Target: flavin reductase like domain-containing protein, from Bacteria

Target sequence: MKAETPLVKQEVPKLQGVFQFPKFPVVLVTIGGERDRNIITIHFVHPVSFKPAMLGVGIGRGQYSHELMTKYGEFVVNIPKADLRPAIDYCGTHSGRKVDKFKETGLTPVRASQVNAYLIDECPVNTECRVIQTAELGTHTWFFGEILTVHLLGTPLEGYDRGENAAFAYL

Starting binder: SRDLAGPGATPAERAQAAEDDHKIMMIKHMMFDLREDGDAEPETMRLLLSIAKQLAKRSNLPFDEAEFTR

Modelled complex:
Amino acid sequence: MKAETPLVKQEVPKLQGVFQFPKFPVVLVTIGGERDRNIITIHFVHPVSFKPAMLGVGIGRGQYSHELMTKYGEFVVNIPKADLRPAIDYCGTHSGRKVDKFKETGLTPVRASQVNAYLIDECPVNTECRVIQTAELGTHTWFFGEILTVHLLGTPLEGYDRGENAAFAYL
Amino acid sequence: SRDLAGPGATPAERAQAAEDDHKIMMIKHMMFDLREDGDAEPETMRLLLSIAKQLAKRSNLPFDEAEFTR
């Protein structure tokens, strides 16, 4: 017998507010040049402005990518499909401080056109960004990047091929 | 794996399993992030792990607690 919906709301621990959020994205963010390039799995990502067009990414203050973002102020947001799940998990549970995650995951680096970073070729959307503002918000620094260019395997009307995993990636 | 909900699952069951699997993965990454920050309070980590376990149980997803301590 499944439990019935309660008749009234209840107060719950604060972190439940995070997990009740209706949909979470997941992206792979790339930062750094040839010698220190890194990939980090990011769940704290959202559009934040239409003019200029901007994305925000939240990076934990203890992550290697936080140092790289502070150093370079440029990044790429790469939208993965579900077949990249092993790489998504690896890049979210390992530091890139001493390894090249492109080599560790077998993902294909491609030089970005506007920033000193790499695209992930297997991702159907790559968005090149330059940081123009930051906010230190609890455990994370949010880096707000102006979108410089977007690489799309698809058309503007149809977008990219979401396949069987549209709920996995929102952009 | 592509078949998170198992053979014979309905579309709604597959959608629920995919969403729960995503939240479980997010919790795993949050726990790693907190450890790298050096501010991983044991009570917070136990709460996050408990939430991940409950999601896995309700959707019949595999759960390996060791993956949350990497």

Structures and outcomes alike were computed, not measured: every verdict on binding is a prediction that rests on how a modeled interface was judged.

## Trial 1: K23W/K28N

Mutant K23W/K28N; binding to the target was predicted to be diminished. Both positions lie on the binder's helix 1. K23 had hydrogen-bonded to the backbone of target F19, and K28 had formed a salt bridge with target D89 while resting against T93. W23 packed against F19 and the target's own K23 but made no hydrogen bond, and N28 kept only a faint touch on T93. Losing a charge pair and a hydrogen bond together may explain the result, though this mutant cannot say which substitution mattered more. The starting design remained the running best.

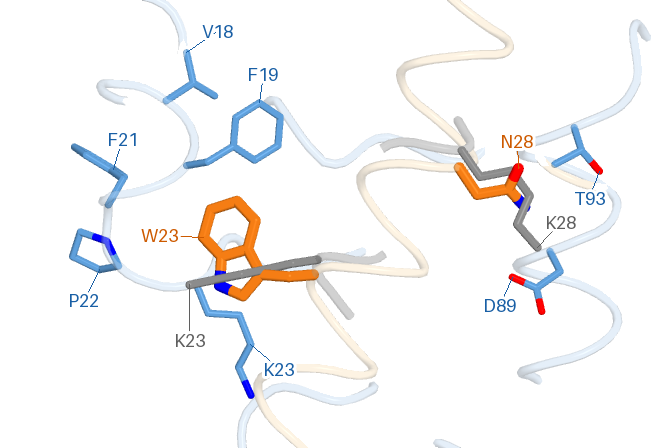
Close-up of K23W/K28N near target residues F19, K23, D89 and T93, with the old side chains in gray, the new ones in orange and the target in blue. Here and below, any dashes link polar atoms that lie close in one sampled model; the description keeps to bonds found in a majority of the models.

## Trial 2: D21G/M26Y

With the running best as the baseline, D21G/M26Y was predicted to lower affinity for the target, and by a large margin. D21, early in helix 1, had formed a salt bridge with target R85; G21 has no side chain to replace it and only grazed Y170. M26 had packed against F19, F24 and H43. Y26 kept those neighbors and added V18 and F44, so a longer list of contacts did not bring better predicted binding. The lost charge pair is a plausible contributor, but the share due to each substitution is unknown. The running best was unchanged.

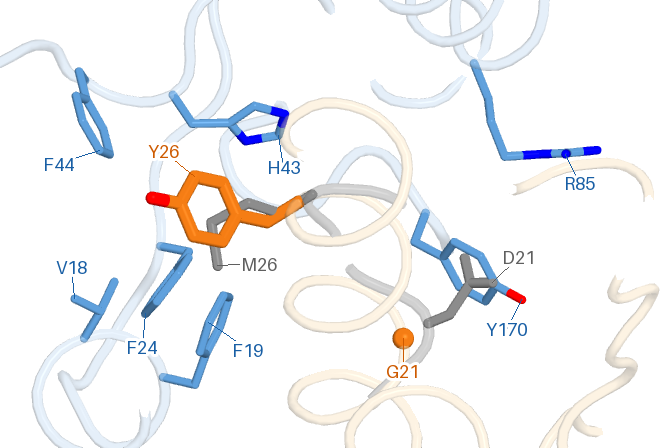
Close-up of M26Y and D21G, with target residues F19, F24, H43, F44, R85 and Y170 drawn.

## Trial 3: R2L/H29R

R2L/H29R probably impaired binding, again by a large margin in the prediction. R2 sits in the loop before helix 1 and had no lasting contact with the target; L2 could not be placed reliably either. H29, in the middle of helix 1, had packed against target T41, H43, I88 and G92 and hydrogen-bonded to H43 and D89. R29 had no dependable modeled position, so its contacts cannot be described. One inference is that the longer, charged arginine fit poorly where histidine had been enclosed. The running best stayed in place.

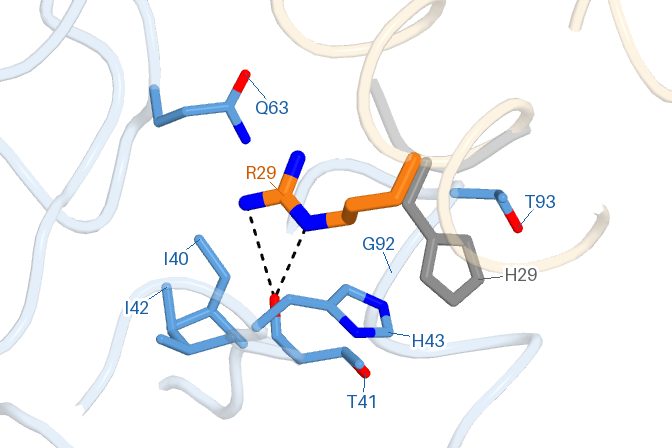
Close-up of H29R, with target residues T41, H43, Q63, G92 and T93 among those drawn.

## Trial 4: D21E

Binding to the target was what was examined for the D21E variant, and the predicted result was parity with the running best. Unlike G21 in the earlier double mutant, E21 kept the negative charge and the salt bridge with target R85, and its longer side chain also packed against that arginine. Elsewhere, the binder's M25 lost its contact with F168. Keeping the charge probably accounts for the unchanged outcome. The substitution was not carried forward.

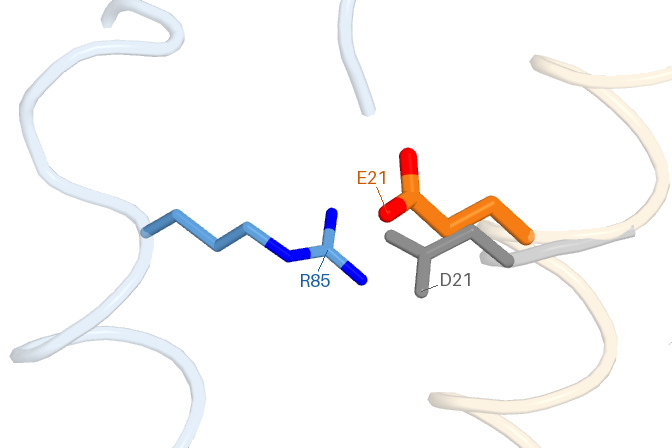
Close-up of D21E beside target residue R85.

## Trial 5: I27M/K28N

I27M/K28N was predicted to be neutral for binding. On helix 1, I27 had packed against target F19, and M27 did the same, one greasy side chain standing in for another. N28 once more gave up the salt bridge with D89 and most of the contact with T93. Nearby, the binder's H29 now packed against D89, while K23 lost its hydrogen bond to the F19 backbone. So losing the K28 charge pair need not be costly in this setting, although I27M may have compensated. This also hints that K23W did much of the harm in the first mutant. The running best was kept.

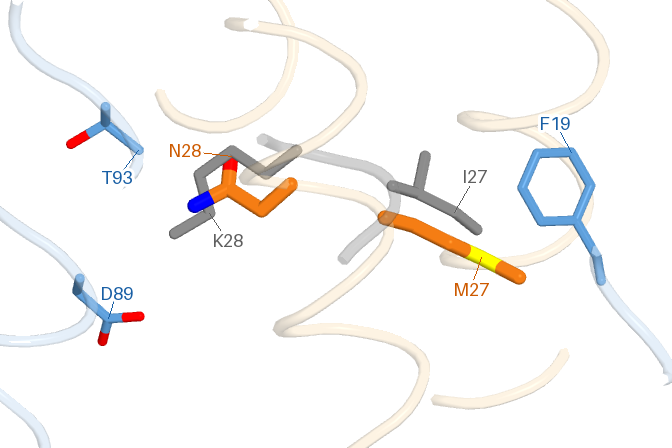
Close-up of K28N and I27M, with target residues F19, D89 and T93 drawn.

## Trial 6: L47K

Computationally, the binder carrying L47K bound comparably to the running best. L47 lies on helix 2, where it had packed against target L15. K47 made only slight contact with that leucine. Swapping a greasy side chain for a charged one would be expected to hurt in a buried spot, so the even result suggests that this position sits at the margin of the interface. The substitution was not adopted.

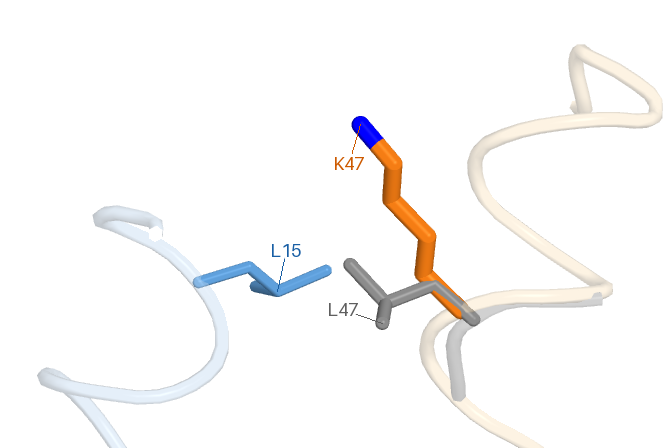
Close-up of L47K beside target residue L15.

## Trial 7: D33Y/D37Y

Mutant D33Y/D37Y; target binding was predicted to be diminished. Both residues sit toward the end of helix 1. D33 had hydrogen-bonded to target Q63 and H140, and D37 had paired with R61 and hydrogen-bonded to the backbone of G62. Y33 packed against G60 and Q63 and hydrogen-bonded to the T139 backbone, while Y37 packed against G62 and Q63. The tyrosines gained surface contact but lost the negative charge facing R61, a likely though unproven reason for the decline. The pair cannot be separated here, and the running best stood.

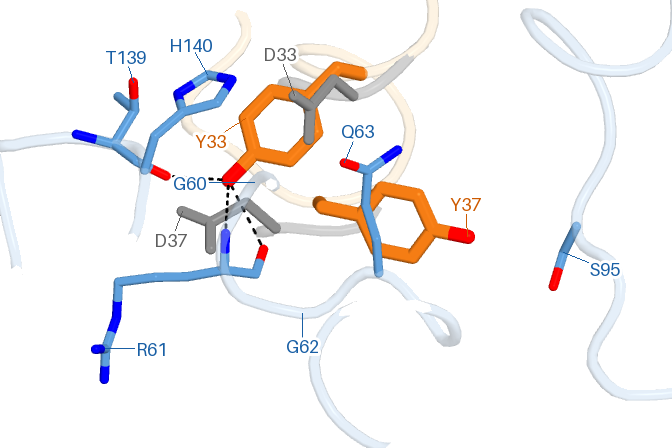
Close-up of D33Y/D37Y, with target residues G60, R61, G62, Q63, T139 and H140 among those drawn.

## Trial 8: F32Y

With the running best as the baseline, F32Y was predicted to keep affinity for the target at baseline. F32, on helix 1, had packed against target T93 and H94. Y32 held both contacts and added a hydrogen bond to the backbone of S95. The aromatic ring was retained, which fits the steady outcome, and the extra hydrogen bond brought no predicted gain. F32 stayed in the running best.

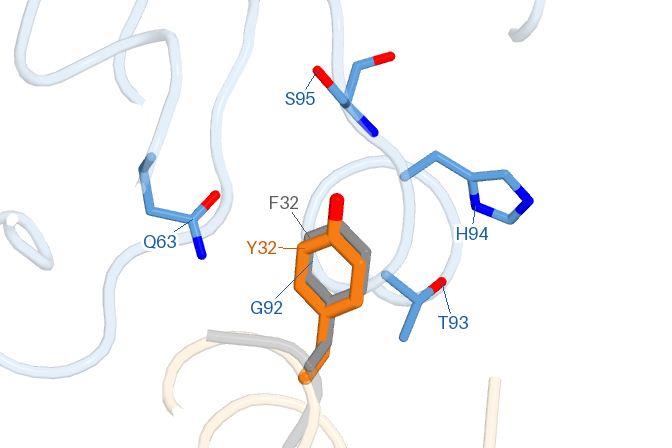
Close-up of F32Y, with target residues T93, H94 and S95 among those drawn.

## Trial 9: H29S

H29S probably impaired binding. This mutant tested position 29 alone. Histidine had packed against target T41, H43, I88 and G92 and hydrogen-bonded to H43 and D89; the much smaller S29 only brushed H43 and G92. The neighboring K28 also lost its salt bridge with D89 and its packing against T93. Serine is probably too small to fill the space that histidine occupied. H29 was retained.

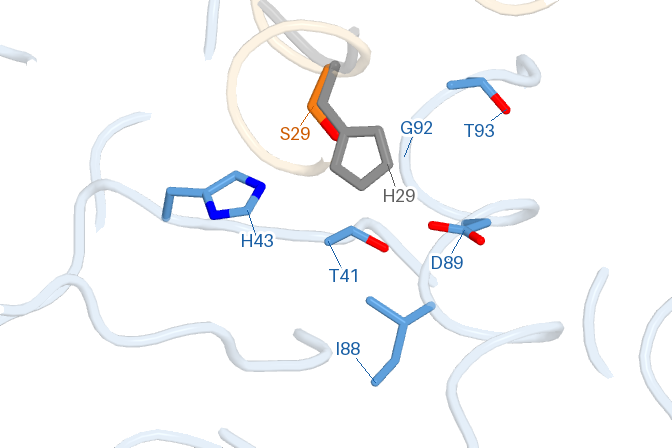
Close-up of H29S, with target residues T41, H43, I88, D89, G92 and T93 drawn.

## Trial 10: H22N/D37N

Binding to the target was what was examined for the H22N/D37N variant, and the predicted result was a gain over the running best. Both positions are on helix 1. N22 kept the hydrogen bond H22 had made to the backbone of target F24 but gave up packing against V26. N37 lost the salt bridge with R61, yet hydrogen-bonded to the backbone of both R61 and G62. Elsewhere, the binder's K23 gained a hydrogen bond to the F21 backbone. Asparagine's polar side chain suits exposed backbone, a possible reason for the gain, but neither substitution can claim it alone. Both were carried forward into a new running best.

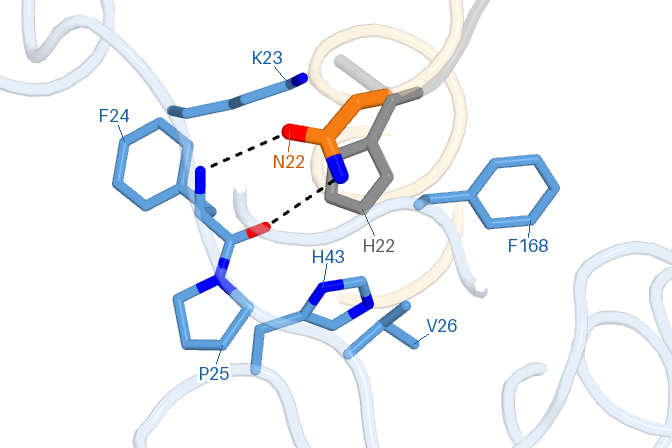
Close-up of H22N, with target residues F24, V26, H43 and F168 among those drawn.

## Trial 11: H29E/L48M

Added to the new running best, H29E/L48M was predicted to be unfavorable for binding. E29 kept a hydrogen bond to target H43 but lost the packing and the hydrogen bond to D89. On helix 2, L48 had packed against L15 and F19, and M48 kept only L15. The binder's K28 also lost its salt bridge with D89. A negative charge placed near negative D89 is a reasonable suspect, though L48M may have contributed. Neither substitution was kept.

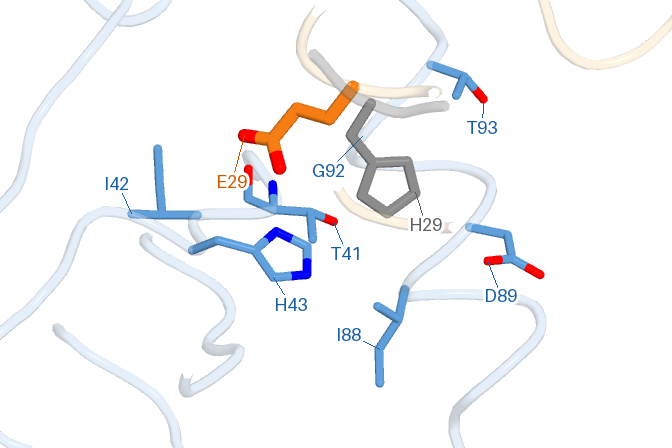
Close-up of H29E, with target residues T41, H43, I88, D89 and G92 among those drawn.

## Trial 12: R2Y/M25L

Computationally, the binder carrying R2Y/M25L bound comparably to the running best. In the loop, R2 had lain against target R85, positive beside positive; Y2 touched A82 and R85 only lightly. On helix 1, M25 had packed against R85, I88 and F168, whereas L25 packed against D89 instead. The contacts do not explain why such a shift left the prediction level. The running best was unchanged.

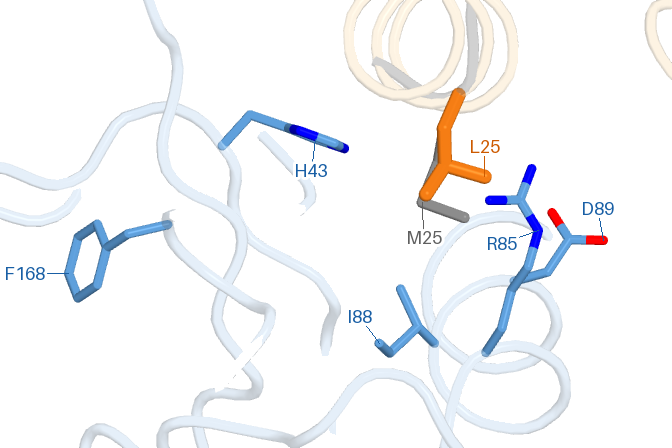
Close-up of M25L, with target residues R85, I88, D89 and F168 among those drawn.

## Trial 13: L34Q/I51T

Mutant L34Q/I51T; target binding was predicted to be preserved. L34, on helix 1, had made only a slight contact with target T139, and Q34 made none that lasted. I51, on helix 2, had packed against Q16 and F19, and T51 lost both. Since these contacts disappeared without a predicted penalty, both positions appear peripheral. The substitutions were not carried forward.

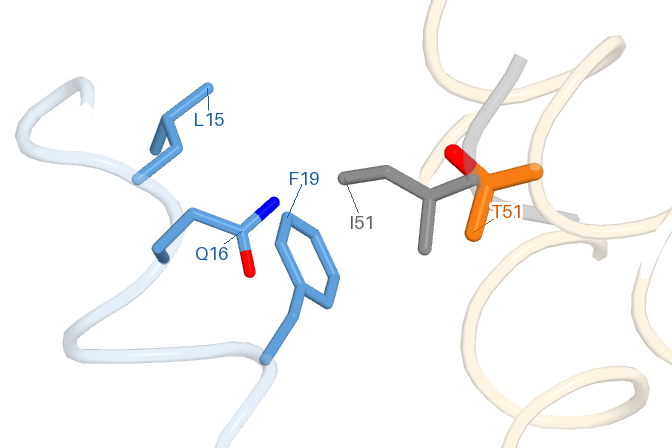
Close-up of I51T, with target residues L15, Q16 and F19 drawn.

## Trial 14: R2Y

With the running best as the baseline, R2Y alone was predicted to keep affinity for the target at baseline. Y2 moved away from target R85 and packed against A82. Removing one positive charge from beside another might have been expected to help, but no gain appeared, so this loop position seems to carry little weight. R2 remained.

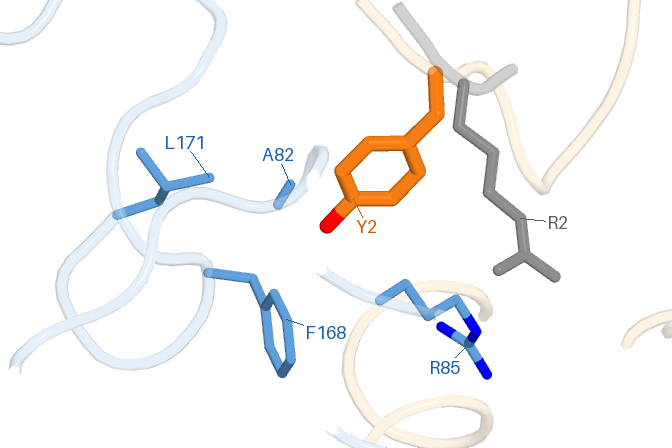
Close-up of R2Y, with target residues A82, R85, F168 and L171 drawn.

## Trial 15: E19L/K28E

E19L/K28E probably impaired binding. At the start of helix 1, E19 had lightly touched target F21 and P22, and L19 made similarly light contacts with P22, K23 and L171. K28 had formed its salt bridge with D89; E28 still packed against T93 but set a negative charge near a negative one. That reversal is the likelier cause, although E19L was never tested separately. The running best held.

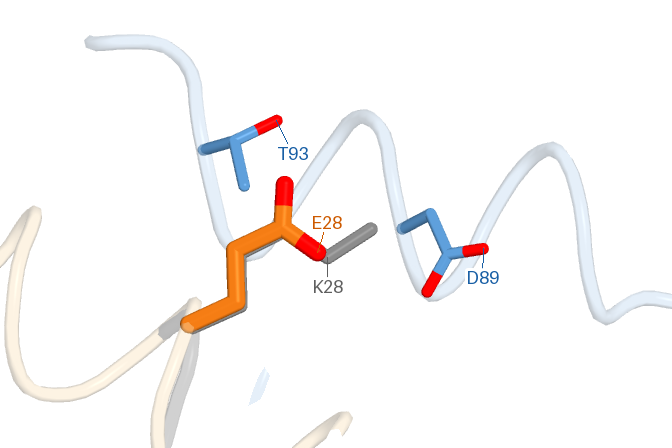
Close-up of K28E beside target residues D89 and T93.

## Trial 16: F32S

Binding to the target was what was examined for the F32S variant, and the predicted result was a loss relative to the running best. F32 had packed against target T93 and H94, while S32 made only faint contact with G92 and T93. Because F32Y had held level, the aromatic ring is probably what matters here, and serine lacks it. F32 was kept.

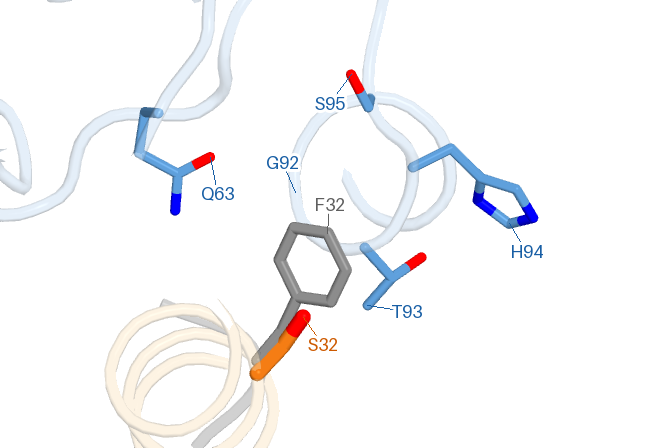
Close-up of F32S, with target residues G92, T93 and H94 among those drawn.

## Trial 17: M26V

M26V was predicted to be favorable for binding. M26 had packed against target F19, F24, H43 and F44; the smaller V26 kept all of these except F44. Nearby, the binder's K23 newly packed against P22, and M25 against the target's V26. A compact greasy side chain may suit this spot better than a longer one, though the contacts alone do not prove it. The substitution was carried forward.

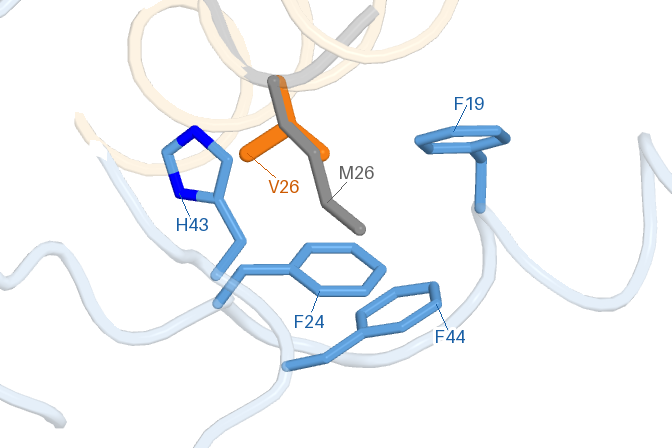
Close-up of M26V, with target residues F19, F24, H43 and F44 drawn.

## The final design

The overall best was the starting binder carrying H22N/M26V/D37N, predicted to bind better than the start.

Final binder: SRDLAGPGATPAERAQAAEDDNKIMVIKHMMFDLRENGDAEPETMRLLLSIAKQLAKRSNLPFDEAEFTR

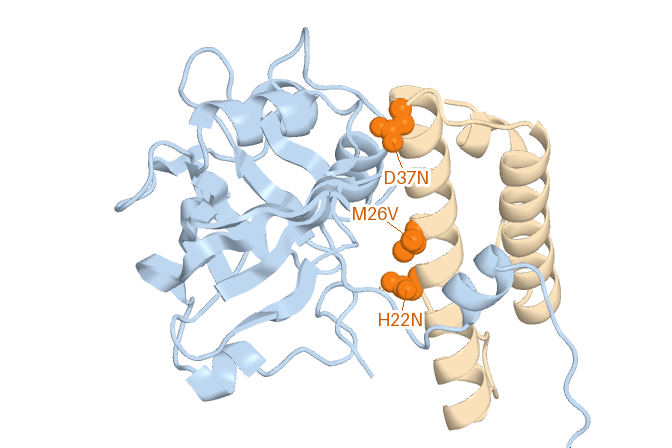
The whole final complex, with the target in pale blue, the binder in pale orange and the side chains that differ from the start as orange spheres.

## What this target wants from a binder

The predictions favored a binder whose helix 1 carries most of the interface. Position 29 was the most demanding: histidine fit among target T41, H43, I88, D89 and G92, and serine alone was predicted to weaken binding. Arginine and glutamate also fared poorly, each alongside another substitution. Position 32 favored an aromatic ring against T93 and H94, with phenylalanine and tyrosine level and serine worse.

Position 26 favored a compact greasy side chain near F19, F24 and H43; valine improved on methionine, while tyrosine appeared only in a poor double mutant. At position 21, a negative charge facing R85 was favored, and aspartate and glutamate served equally. Position 28 tolerated asparagine in one pairing, but a negative charge near D89 is best avoided. At positions 22 and 37, asparagine reaching the target's backbone was favored as a pair, whereas tyrosines at 33 and 37 together were not.

Positions 2, 34, 47 and 51 looked permissive for the changes tried, so they offer room for other design needs. The broader lesson is that more contacts did not guarantee better predicted binding: size and charge had to suit the spot.